# Substitutions in a minibinder against an actinomycete nitroreductase

The binder covers a surface of the Actinomycetes nitroreductase formed by two helical regions and the strands between them. Leucine, alanine and aromatic side chains make much of this surface nonpolar, while several arginines give it positive charge.

Target sequence: MPMARKRPSLAQRVLAAPTLLYRAGLGWLMTERYLMIEHTGRRTGLTRRTIVECLQKTPEGGVIVASALGTKGAWFINITDSGKARIHHGRRRYDATVKVVPPHEKAAPLTAFSAAHPTAARLYARRFRAAGEPGTTTLADYPDQVVLVEFRPGRG

Starting design, an 87-residue minibinder with four helices: MSKSEKLHKEALKDIEDVIREEVPDPENILKAVRIIMKGVMEAEGEEDEDEVAKLIRDTFKKYGLTKEQIAYAVEVMISGLIAAINF

Predicted structure:
Amino acid sequence: MPMARKRPSLAQRVLAAPTLLYRAGLGWLMTERYLMIEHTGRRTGLTRRTIVECLQKTPEGGVIVASALGTKGAWFINITDSGKARIHHGRRRYDATVKVVPPHEKAAPLTAFSAAHPTAARLYARRFRAAGEPGTTTLADYPDQVVLVEFRPGRG
Amino acid sequence: MSKSEKLHKEALKDIEDVIREEVPDPENILKAVRIIMKGVMEAEGEEDEDEVAKLIRDTFKKYGLTKEQIAYAVEVMISGLIAAINF
């Protein structure tokens, strides 16, 4: 038996959370709050998977999510290069086209998320080192720190 | 200390602080979260998943968390970890 293997990164541990919750008998917690982006590494062709929070469900049946690393995030680069991603959200799995949300349209999804999920909003705000006061600062106060992406159900 | 260990410590601190701000009697949730976060970080891969799943079940039972408290604890841990790796 190999004694040592490369330990999973924190991102890989988050990716394992859905499986872990199901094995712990907590599958009922797999709500529409989180979703998985399946994206293809452009150089390798390998499938990559990233867990993010759903900021908003759209009337078209899609979702809006945030890239906190902005345009430098690996998943963001991959999906904007290809223009598509596969989305796993709740029991739904669908192919989606990709739209970067224009800067002037970012406040509404961020405000709605912060109001619906104040615990998560506080966690994100602490990571942005907000200039505002604790407990009153919302994610909407940091529009320049995030890039929002809309996934629209569409071509397969 | 590795980058993942540093991020985990930062995530745990943020998670603990938010729990203390939001939960009037936070000690049982804090104890559960600390044990579970440690177990998740010590897991070395897929072969440890049954052990970690058992740890999660046993820990929530040990500290007598209600279904609503379990949902809260899972939310704050997942969101705190996502925040740490995405920022």
């Amino acid at each position: 038996m190999p004694m040592a293997r490369k330990r999973p990164s924190l991102a890989q541990r988050v990716l394992a959370a859905p499986t872990l919750l199901y094995r712990a008998g907590l599958g009922w917690l797999m709500t529409e709050r989180y979703l998985m982006i399946e994206h293809t590494g452009r150089r390798t062709g390998l499938t990559r998977r990233t867990i993010v929070e759903c900021l908003q469900k759209t009337p078209e049946g899609g979702v809006i999510v945030a890239s906190a690393l902005g345009t430098k995030g690996a998943w963001f680069i991959n999906i904007t290069d290809s223009g598509k991603a596969r989305i796993h959200h709740g029991r739904r799995r669908y192919d989606a086209t990709v739209k970067v949300v224009p800067p002037h349209e970012k406040a509404a999804p961020l405000t709605a998320f912060s109001a619906a999920h104040p615990t998560a909003a506080r966690l994100y705000a602490r990571r942005f080192r907000a200039a505002g006061e604790p407990g009153t600062t919302t994610l909407a106060d940091y529009p320049d720190q995030v890039v929002l992406v809309e996934f629209r159900p569409g071509r397969g | 200390m590795s980058k993942s260990e540093k991020l985990h410590k930062e995530a745990l601190k943020d998670i603990e602080d938010v729990i203390r701000e939001e939960v009037p009697d936070p000690e049982n949730i804090l104890k559960a979260v600390r044990i579970i976060m440690k177990g998740v970080m010590e897991a070395e891969g897929e072969e440890d998943e049954d052990e970690v799943a058992k740890l999660i079940r046993d820990t929530f039972k040990k500290y007598g968390l209600t279904k609503e408290q379990i949902a809260y604890a899972v939310e704050v841990m997942i969101s705190g970890l996502i925040a740490a790796i995405n920022f």

All structures and binding outcomes described here come from prediction, and none from measurement. Each variant is built on the running best, initially the starting design, and compared with it. Residues belong to the binder unless identified as the target's.

## p.Asp17Glu

Asp17, in helix 1, lies against target Arg126 and forms a salt bridge with it. Per the model, p.Asp17Glu probably leaves recognition of the target intact. Glu17 keeps both interactions, suggesting that the flexible arginine accommodates either length of acidic side chain. The substitution is not carried forward.

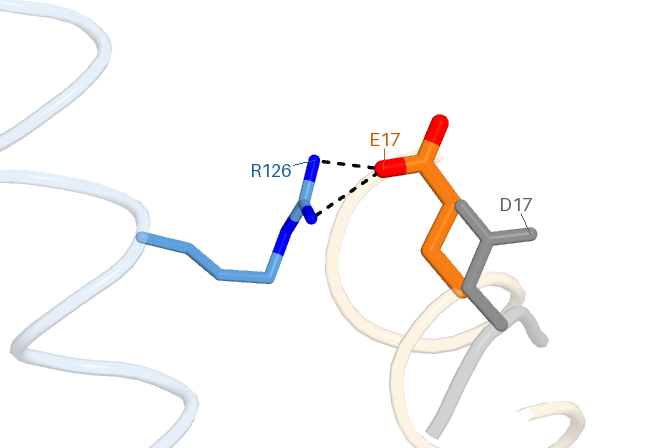
The p.Asp17Glu site beside target Arg126, with the old side chain gray, the new one orange and the target blue. These views use one predicted model apiece and draw its polar contacts as dashes; the discussion ignores those that don't recur across predictions.

## p.Gly45Ala + p.Phe87Leu

Loop residue Gly45 grazes target Pro8, while the terminal Phe87 sits among target Ala68, Tyr124, Arg127 and Phe128. With this pair, the modelled binder appears to bind about as tightly. Ala45 has no stable contact, and Leu87 retains only target Arg127. The contacts do not explain why losing the ring costs so little. The running best is unchanged.

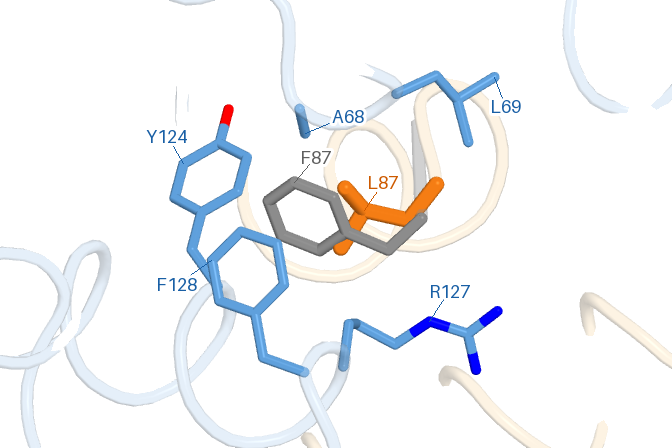
The p.Phe87Leu site with target Ala68, Tyr124, Arg127 and Phe128.

## p.Ile15Leu + p.Glu21Met + p.Ala43Phe + p.Phe87Ile

In helix 1, Ile15 brushes target Leu123, and Glu21 brushes target Arg122 and Arg126. The Ala43 loop backbone hydrogen-bonds to target Arg13, and Phe87 meets the patch around target Tyr124. Swapping in all four is predicted to leave an about equally good binder. Met21 rests on target Arg122 and Phe43 adds target Ala16, while Ile87 keeps only target Arg127. Gains and losses may cancel, and none of the four is kept.

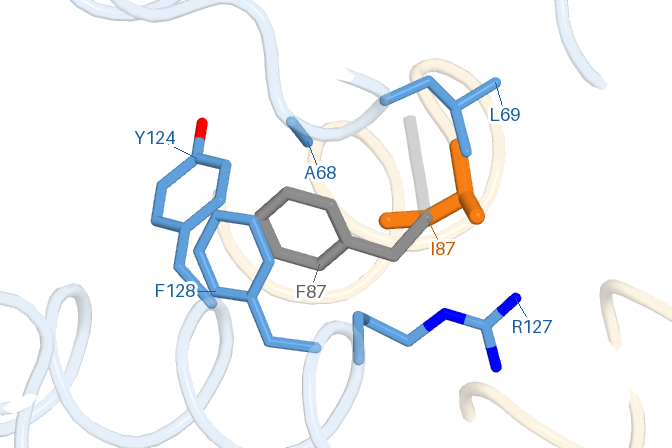
The p.Phe87Ile site with target Ala68, Tyr124, Arg127 and Phe128.

## p.Glu22Ile

Glu22, in helix 1, hydrogen-bonds to target Thr119 and forms a salt bridge with target Arg122. Per the model, p.Glu22Ile probably impairs recognition of the target. Ile22 still touches the arginine but can make neither polar interaction, which likely accounts for the decline. Glu22 stays.

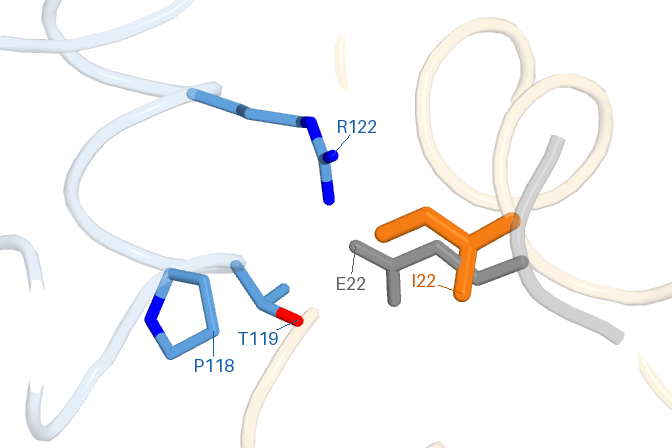
The p.Glu22Ile site with target Pro118, Thr119 and Arg122.

## p.Asp17Ala + p.Ala83Asp

Asp17 pairs with target Arg126, and Ala83, in helix 4, lies against target Tyr124. With these substitutions, the modelled binder appears to bind less tightly, and both are dropped. Ala17 loses the salt bridge. Asp83 gains a hydrogen bond to the backbone of target Tyr124 but brings negative charge near target Glu53. The lost attraction, the new repulsion or both could be responsible.

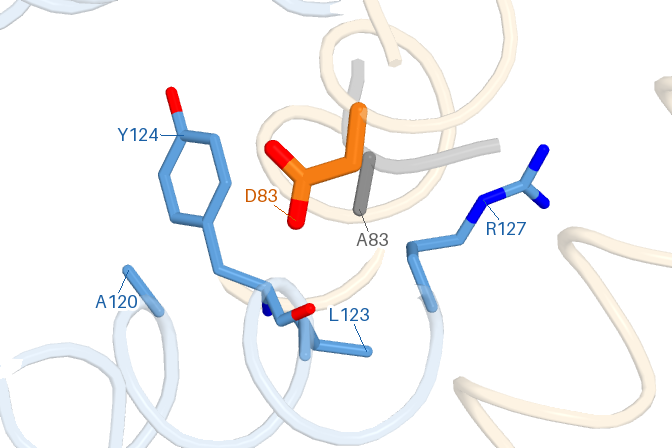
The p.Ala83Asp site with target Ala120, Leu123, Tyr124 and Arg127.

## p.Met41Trp

Met41, in helix 2, touches target Leu10 and Arg13, and its backbone hydrogen-bonds to target Arg7 and Arg13. Swapping in tryptophan is expected to leave a comparably good binder. Trp41 loses the leucine contact but preserves the backbone bonds, which may matter more here than the side chain. The running best retains Met41.

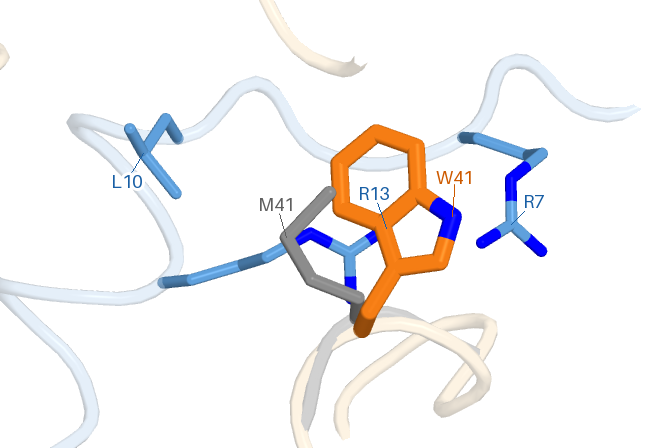
The p.Met41Trp site with target Arg7, Leu10 and Arg13.

## p.Ala43Ser + p.Gly80Asp + p.Ile82Lys + p.Ala83Asn

Ala43 bonds through its backbone to target Arg13. In helix 4, Gly80 skims target Leu123, Ile82 meets target Tyr34, and Ala83 meets target Tyr124. Per the model, this set probably impairs recognition severely, and it is discarded.

Ser43 loses the backbone bond, Lys82 shifts to target Val14, and Asn83 adds contact with target Arg127. Asp80 forms a salt bridge with that arginine, while Glu10 loses its own. Burying polar groups along helix 4 is a plausible cause, although no substitution is tested alone.

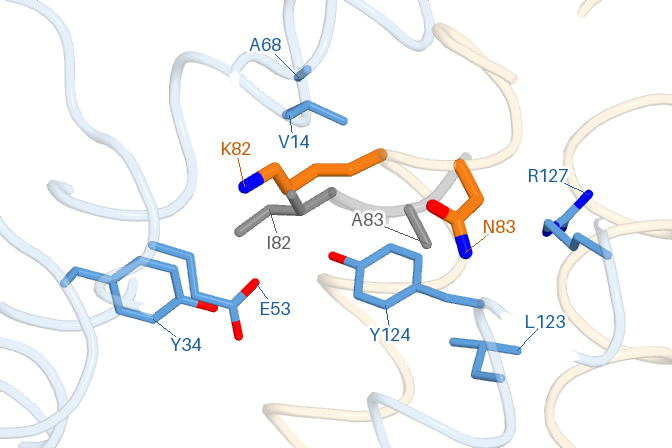
The p.Ile82Lys + p.Ala83Asn sites with target Val14, Tyr34, Glu53, Tyr124 and Arg127.

## p.Ala53Ile + p.Ser79Arg

Ala53, in helix 3, sits against target Arg23 and Ala24. Ser79, in helix 4, touches target Ala120 and hydrogen-bonds to target Arg33, Tyr34 and Glu53. With this pair, the modelled binder appears to bind far less tightly. Ile53 adds target Leu20. Arg79 gains a salt bridge to target Glu53, but loses serine's hydrogen bonds and approaches the like charge of target Arg33. A bulky cation may fit this polar site poorly, though Ile53 could also contribute. Neither is kept.

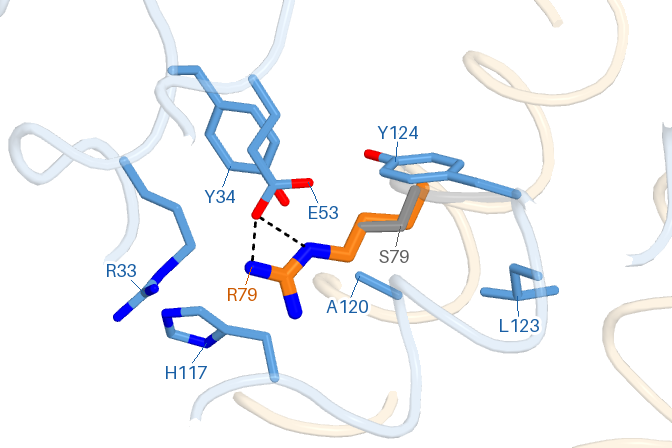
The p.Ser79Arg site with target Arg33, Tyr34, Glu53 and Ala120.

## p.Ile15Val

Ile15 makes only marginal contact with target Leu123. Swapping in valine is predicted to leave a weaker binder, so Ile15 stays. Val15 makes similarly faint contact, and elsewhere Glu44 loses its salt bridge to target Arg7. The local contacts do not explain the result, but the smaller side chain may support the binder's own fold less well.

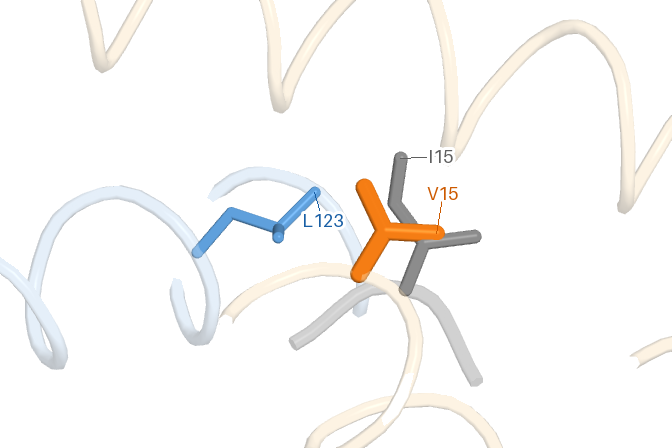
The p.Ile15Val site with target Leu123.

## p.Glu49Tyr + p.Ile78Met

Glu49, in helix 3, forms a salt bridge with target Arg23, and Ile78, in helix 4, contacts target Tyr34. Per the model, this pair probably enhances recognition of the target, and the variant becomes the running best.

Tyr49 covers target Ala16 and Leu20, while Met78 reaches target Ala17 as well as Tyr34. Glu46 takes over the bridge to target Arg23. Fuller coverage of this nonpolar helix face likely helps, although the two contributions cannot be separated.

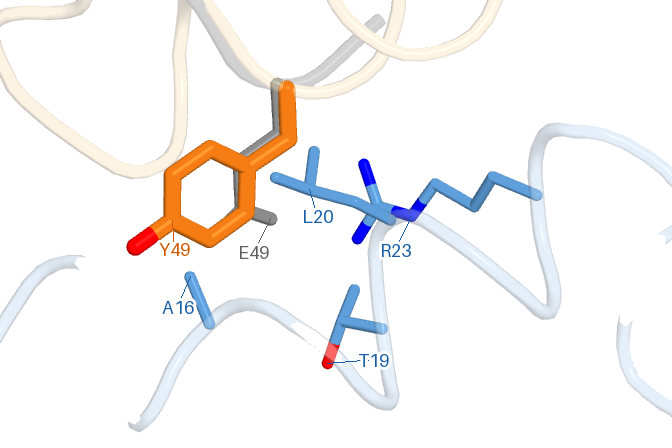
The p.Glu49Tyr site with target Ala16, Thr19, Leu20 and Arg23.

## p.Ile70Tyr + p.Ile82Lys

In helix 4, Ile70 touches target Leu26, and Ile82 now contacts target Tyr34, Ile51 and Glu53. With these substitutions, the modelled binder appears to bind less tightly, and neither is adopted. Tyr70 keeps its partner. Lys82 touches target Val14 and bridges to target Glu53, while backbone bonds to target Arg7 and Arg13 are lost elsewhere. Both variants containing Lys82 fare worse, suggesting that charge is a poor replacement for nonpolar packing here, though neither isolates it.

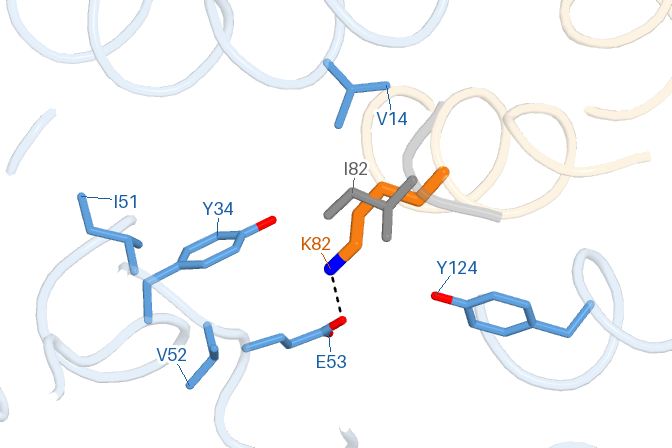
The p.Ile82Lys site with target Val14, Tyr34, Ile51 and Glu53.

## p.Ile70Leu + p.Tyr72Trp + p.Leu81Asn + p.Ile85Leu

Along helix 4, Ile70 meets target Leu26 and Tyr72 grazes target Thr119. Leu81 and Ile85 cover target Leu10 and Val14, with Ile85 also reaching target Ala11. Swapping in this set is expected to leave a weaker binder, and it is dropped.

Leu70 adds target Trp28 and Leu29, Trp72 hydrogen-bonds to target Thr119, and Leu85 keeps the same partners. Polar Asn81 largely withdraws from the nonpolar patch, making it a likely but unproven source of the decline.

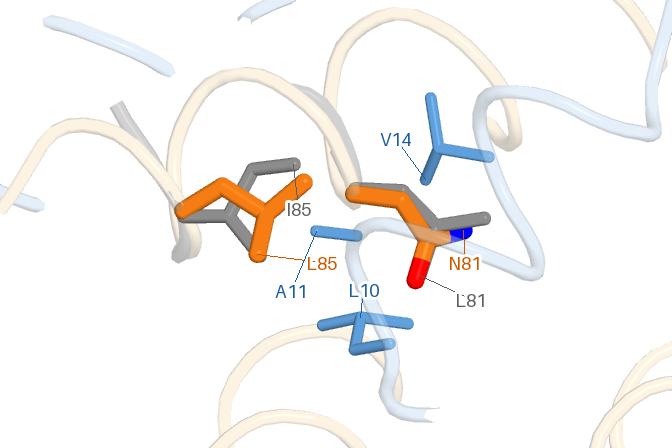
The p.Leu81Asn + p.Ile85Leu sites with target Leu10, Ala11 and Val14.

## p.Ile85Val

Ile85 lies against target Leu10, Ala11 and Val14. Per the model, p.Ile85Val probably enhances recognition of the target, and it joins the running best. Val85 touches the same residues, while Leu81 loses contact with target Val14. The contacts do not explain the gain, although a smaller side chain may seat more easily against this helix.

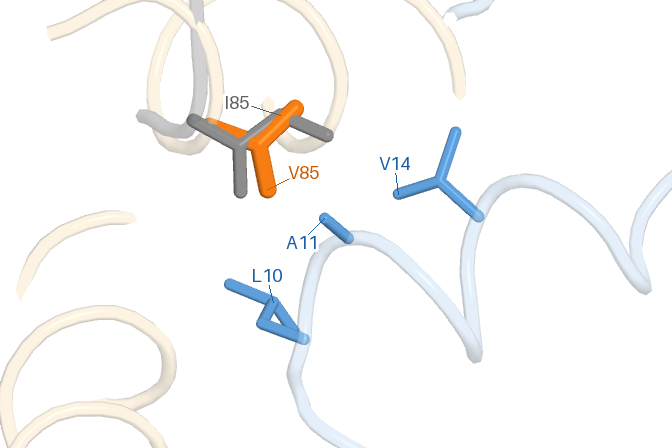
The p.Ile85Val site with target Leu10, Ala11 and Val14.

## p.Glu22Asp + p.Tyr49Val + p.Val74Phe + p.Asn86Lys

Glu22 engages target Thr119 and Arg122, and Tyr49 covers target Ala16 and Leu20. In helix 4, Val74 meets target Leu21 and Leu29, while Asn86 loosely borders the target strands around Ile51 and Ala68. With these four substitutions, the modelled binder appears to bind far less tightly.

Asp22 keeps only its salt bridge, and Val49 trades target Ala16 for Arg23. Phe74 adds target Tyr34, and Lys86 rests on target Ala68. Shorter reach at positions 22 and 49, or crowding at 74 and 86, could be responsible. The set is discarded.

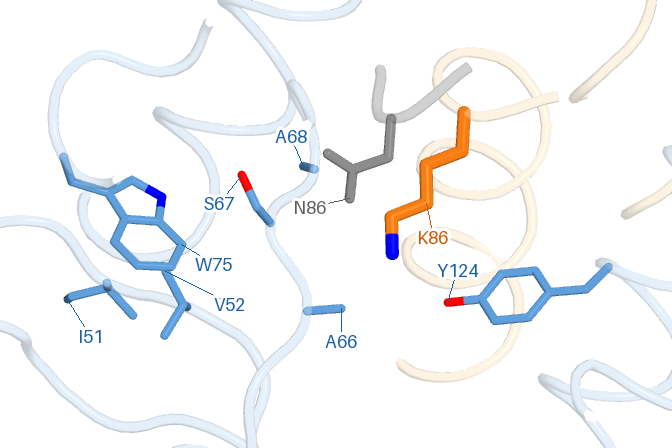
The p.Asn86Lys site with target Ile51, Ala68, Trp75 and Tyr124.

## p.Ala43Ser + p.Val52Pro + p.Val76Ile + p.Asn86Gln

The Ala43 backbone bonds to target Arg13, and Val52, in helix 3, touches target Leu20. In helix 4, Val76 meets target Thr119 and Asn86 skirts the target strands. Swapping in this set is predicted to leave a weaker binder, so it is not kept.

The first three positions retain their partners. Ser43 adds a hydrogen bond to target Arg13, and Gln86 bonds to target Tyr124 and the target Ala68 backbone. Proline may strain helix 3 enough to outweigh these gains, and Val85 also loses target Val14.

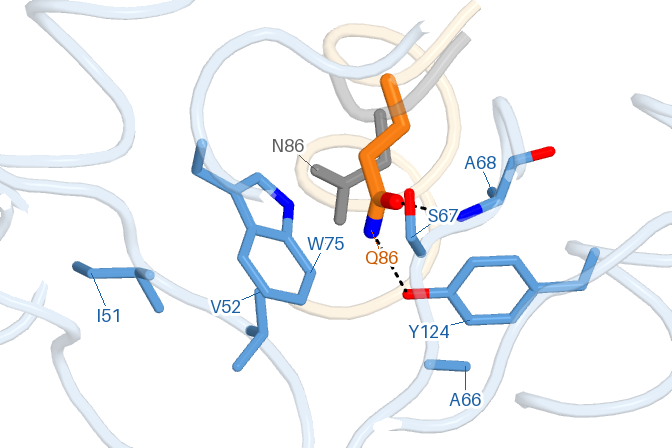
The p.Asn86Gln site with target Ile51, Ala68, Trp75 and Tyr124.

## p.Ser4Asp + p.Ile15Met + p.Ala43Pro + p.Arg57Ala

Ser4, in helix 1, touches target Ser9 and hydrogen-bonds to the target Leu10 backbone. Ile15 brushes target Leu123, and the Ala43 backbone bonds to target Arg13. Arg57, in helix 3, contacts target Ala24 and bonds to the target Arg23 backbone. Per the model, this set probably enhances recognition, and the variant becomes the running best.

Asp4 keeps serine's interactions and also packs against target Leu10. Met15 and Pro43 preserve the earlier contacts, while Ala57 loses the hydrogen bond. A more negative binder may suit this arginine-rich surface, and proline may stiffen the loop, but no single substitution can take the credit.

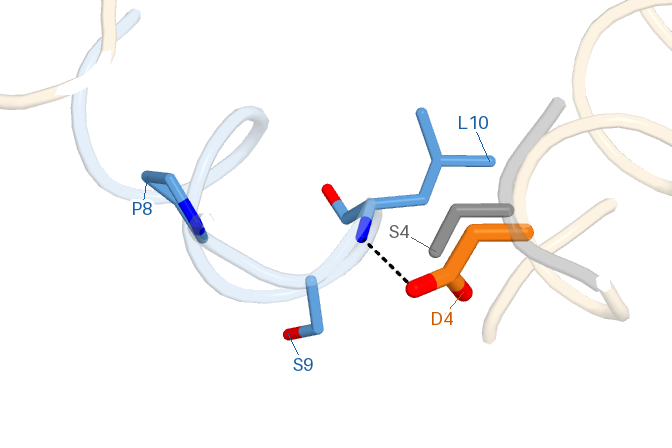
The p.Ser4Asp site with target Pro8, Ser9 and Leu10.

## p.Glu22Asn + p.Val74Met + p.Gly80Leu + p.Asn86Tyr

Glu22 engages target Thr119 and Arg122, Val74 meets target Leu21 and Leu29, and Gly80 skims target Leu123. Asn86 now hydrogen-bonds to the target Ile51 backbone. With these substitutions, the binder is predicted to bind far less tightly, and the set is dropped. The model cannot place this variant reliably, so its contacts are unknown. Lost charge at position 22 and added bulk along helix 4 are possible causes.

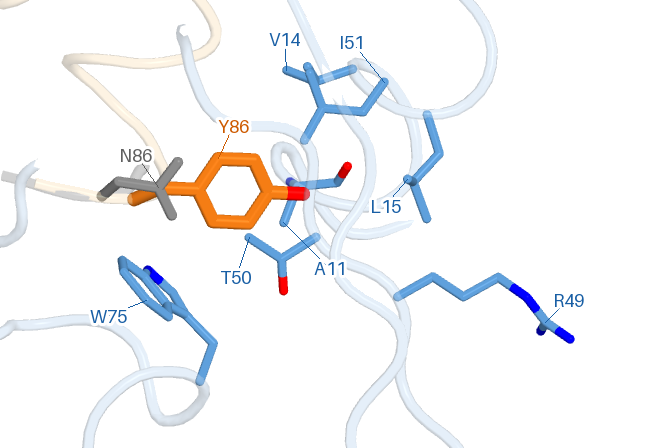
The p.Asn86Tyr site, with the variant overlaid on the earlier design's pose, near target Val14, Thr50, Ile51 and Trp75.

## The resulting design

The overall best carries p.Ser4Asp + p.Ile15Met + p.Ala43Pro + p.Glu49Tyr + p.Arg57Ala + p.Ile78Met + p.Ile85Val. It is predicted to bind far better than the starting design, and its interface is modelled with confidence.

Final sequence: MSKDEKLHKEALKDMEDVIREEVPDPENILKAVRIIMKGVMEPEGEEDYDEVAKLIADTFKKYGLTKEQIAYAVEVMMSGLIAAVNF

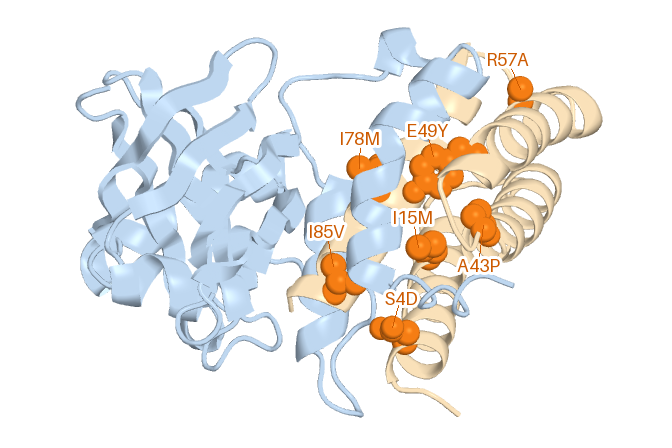
The whole final complex, with the target pale blue, the binder pale orange and side chains that differ from the start as orange spheres.

## What the target wants from a binder

The predictions favor a largely nonpolar face on helix 4. Val74, Met78 and Ile82 cover target Ala17, Leu21, Leu29 and Tyr34, while Leu81 and Val85 cover target Leu10 and Val14. Valine in place of isoleucine at position 85 is the only gain shown in isolation. On helix 3, Tyr49, Val52 and Ala53 extend the coverage from target Ala16 to Ala24.

Around this core, the predictions favor acidic residues facing the target's arginines, especially Glu22, which reaches both target Thr119 and Arg122. They also appear to favor a small hydrogen-bonding residue at position 79 and a nonpolar residue larger than valine at 15. Glutamate at 17, tryptophan at 41 and aliphatic residues at 87 seem tolerated.

Removing the glutamate at 22 is disfavored. So, on the less certain evidence of combined substitutions, are charged or polar residues at 80 to 83, added bulk at 74, 79 and 86, and proline within helix 3. A new salt bridge or hydrogen bond does not by itself ensure stronger predicted binding.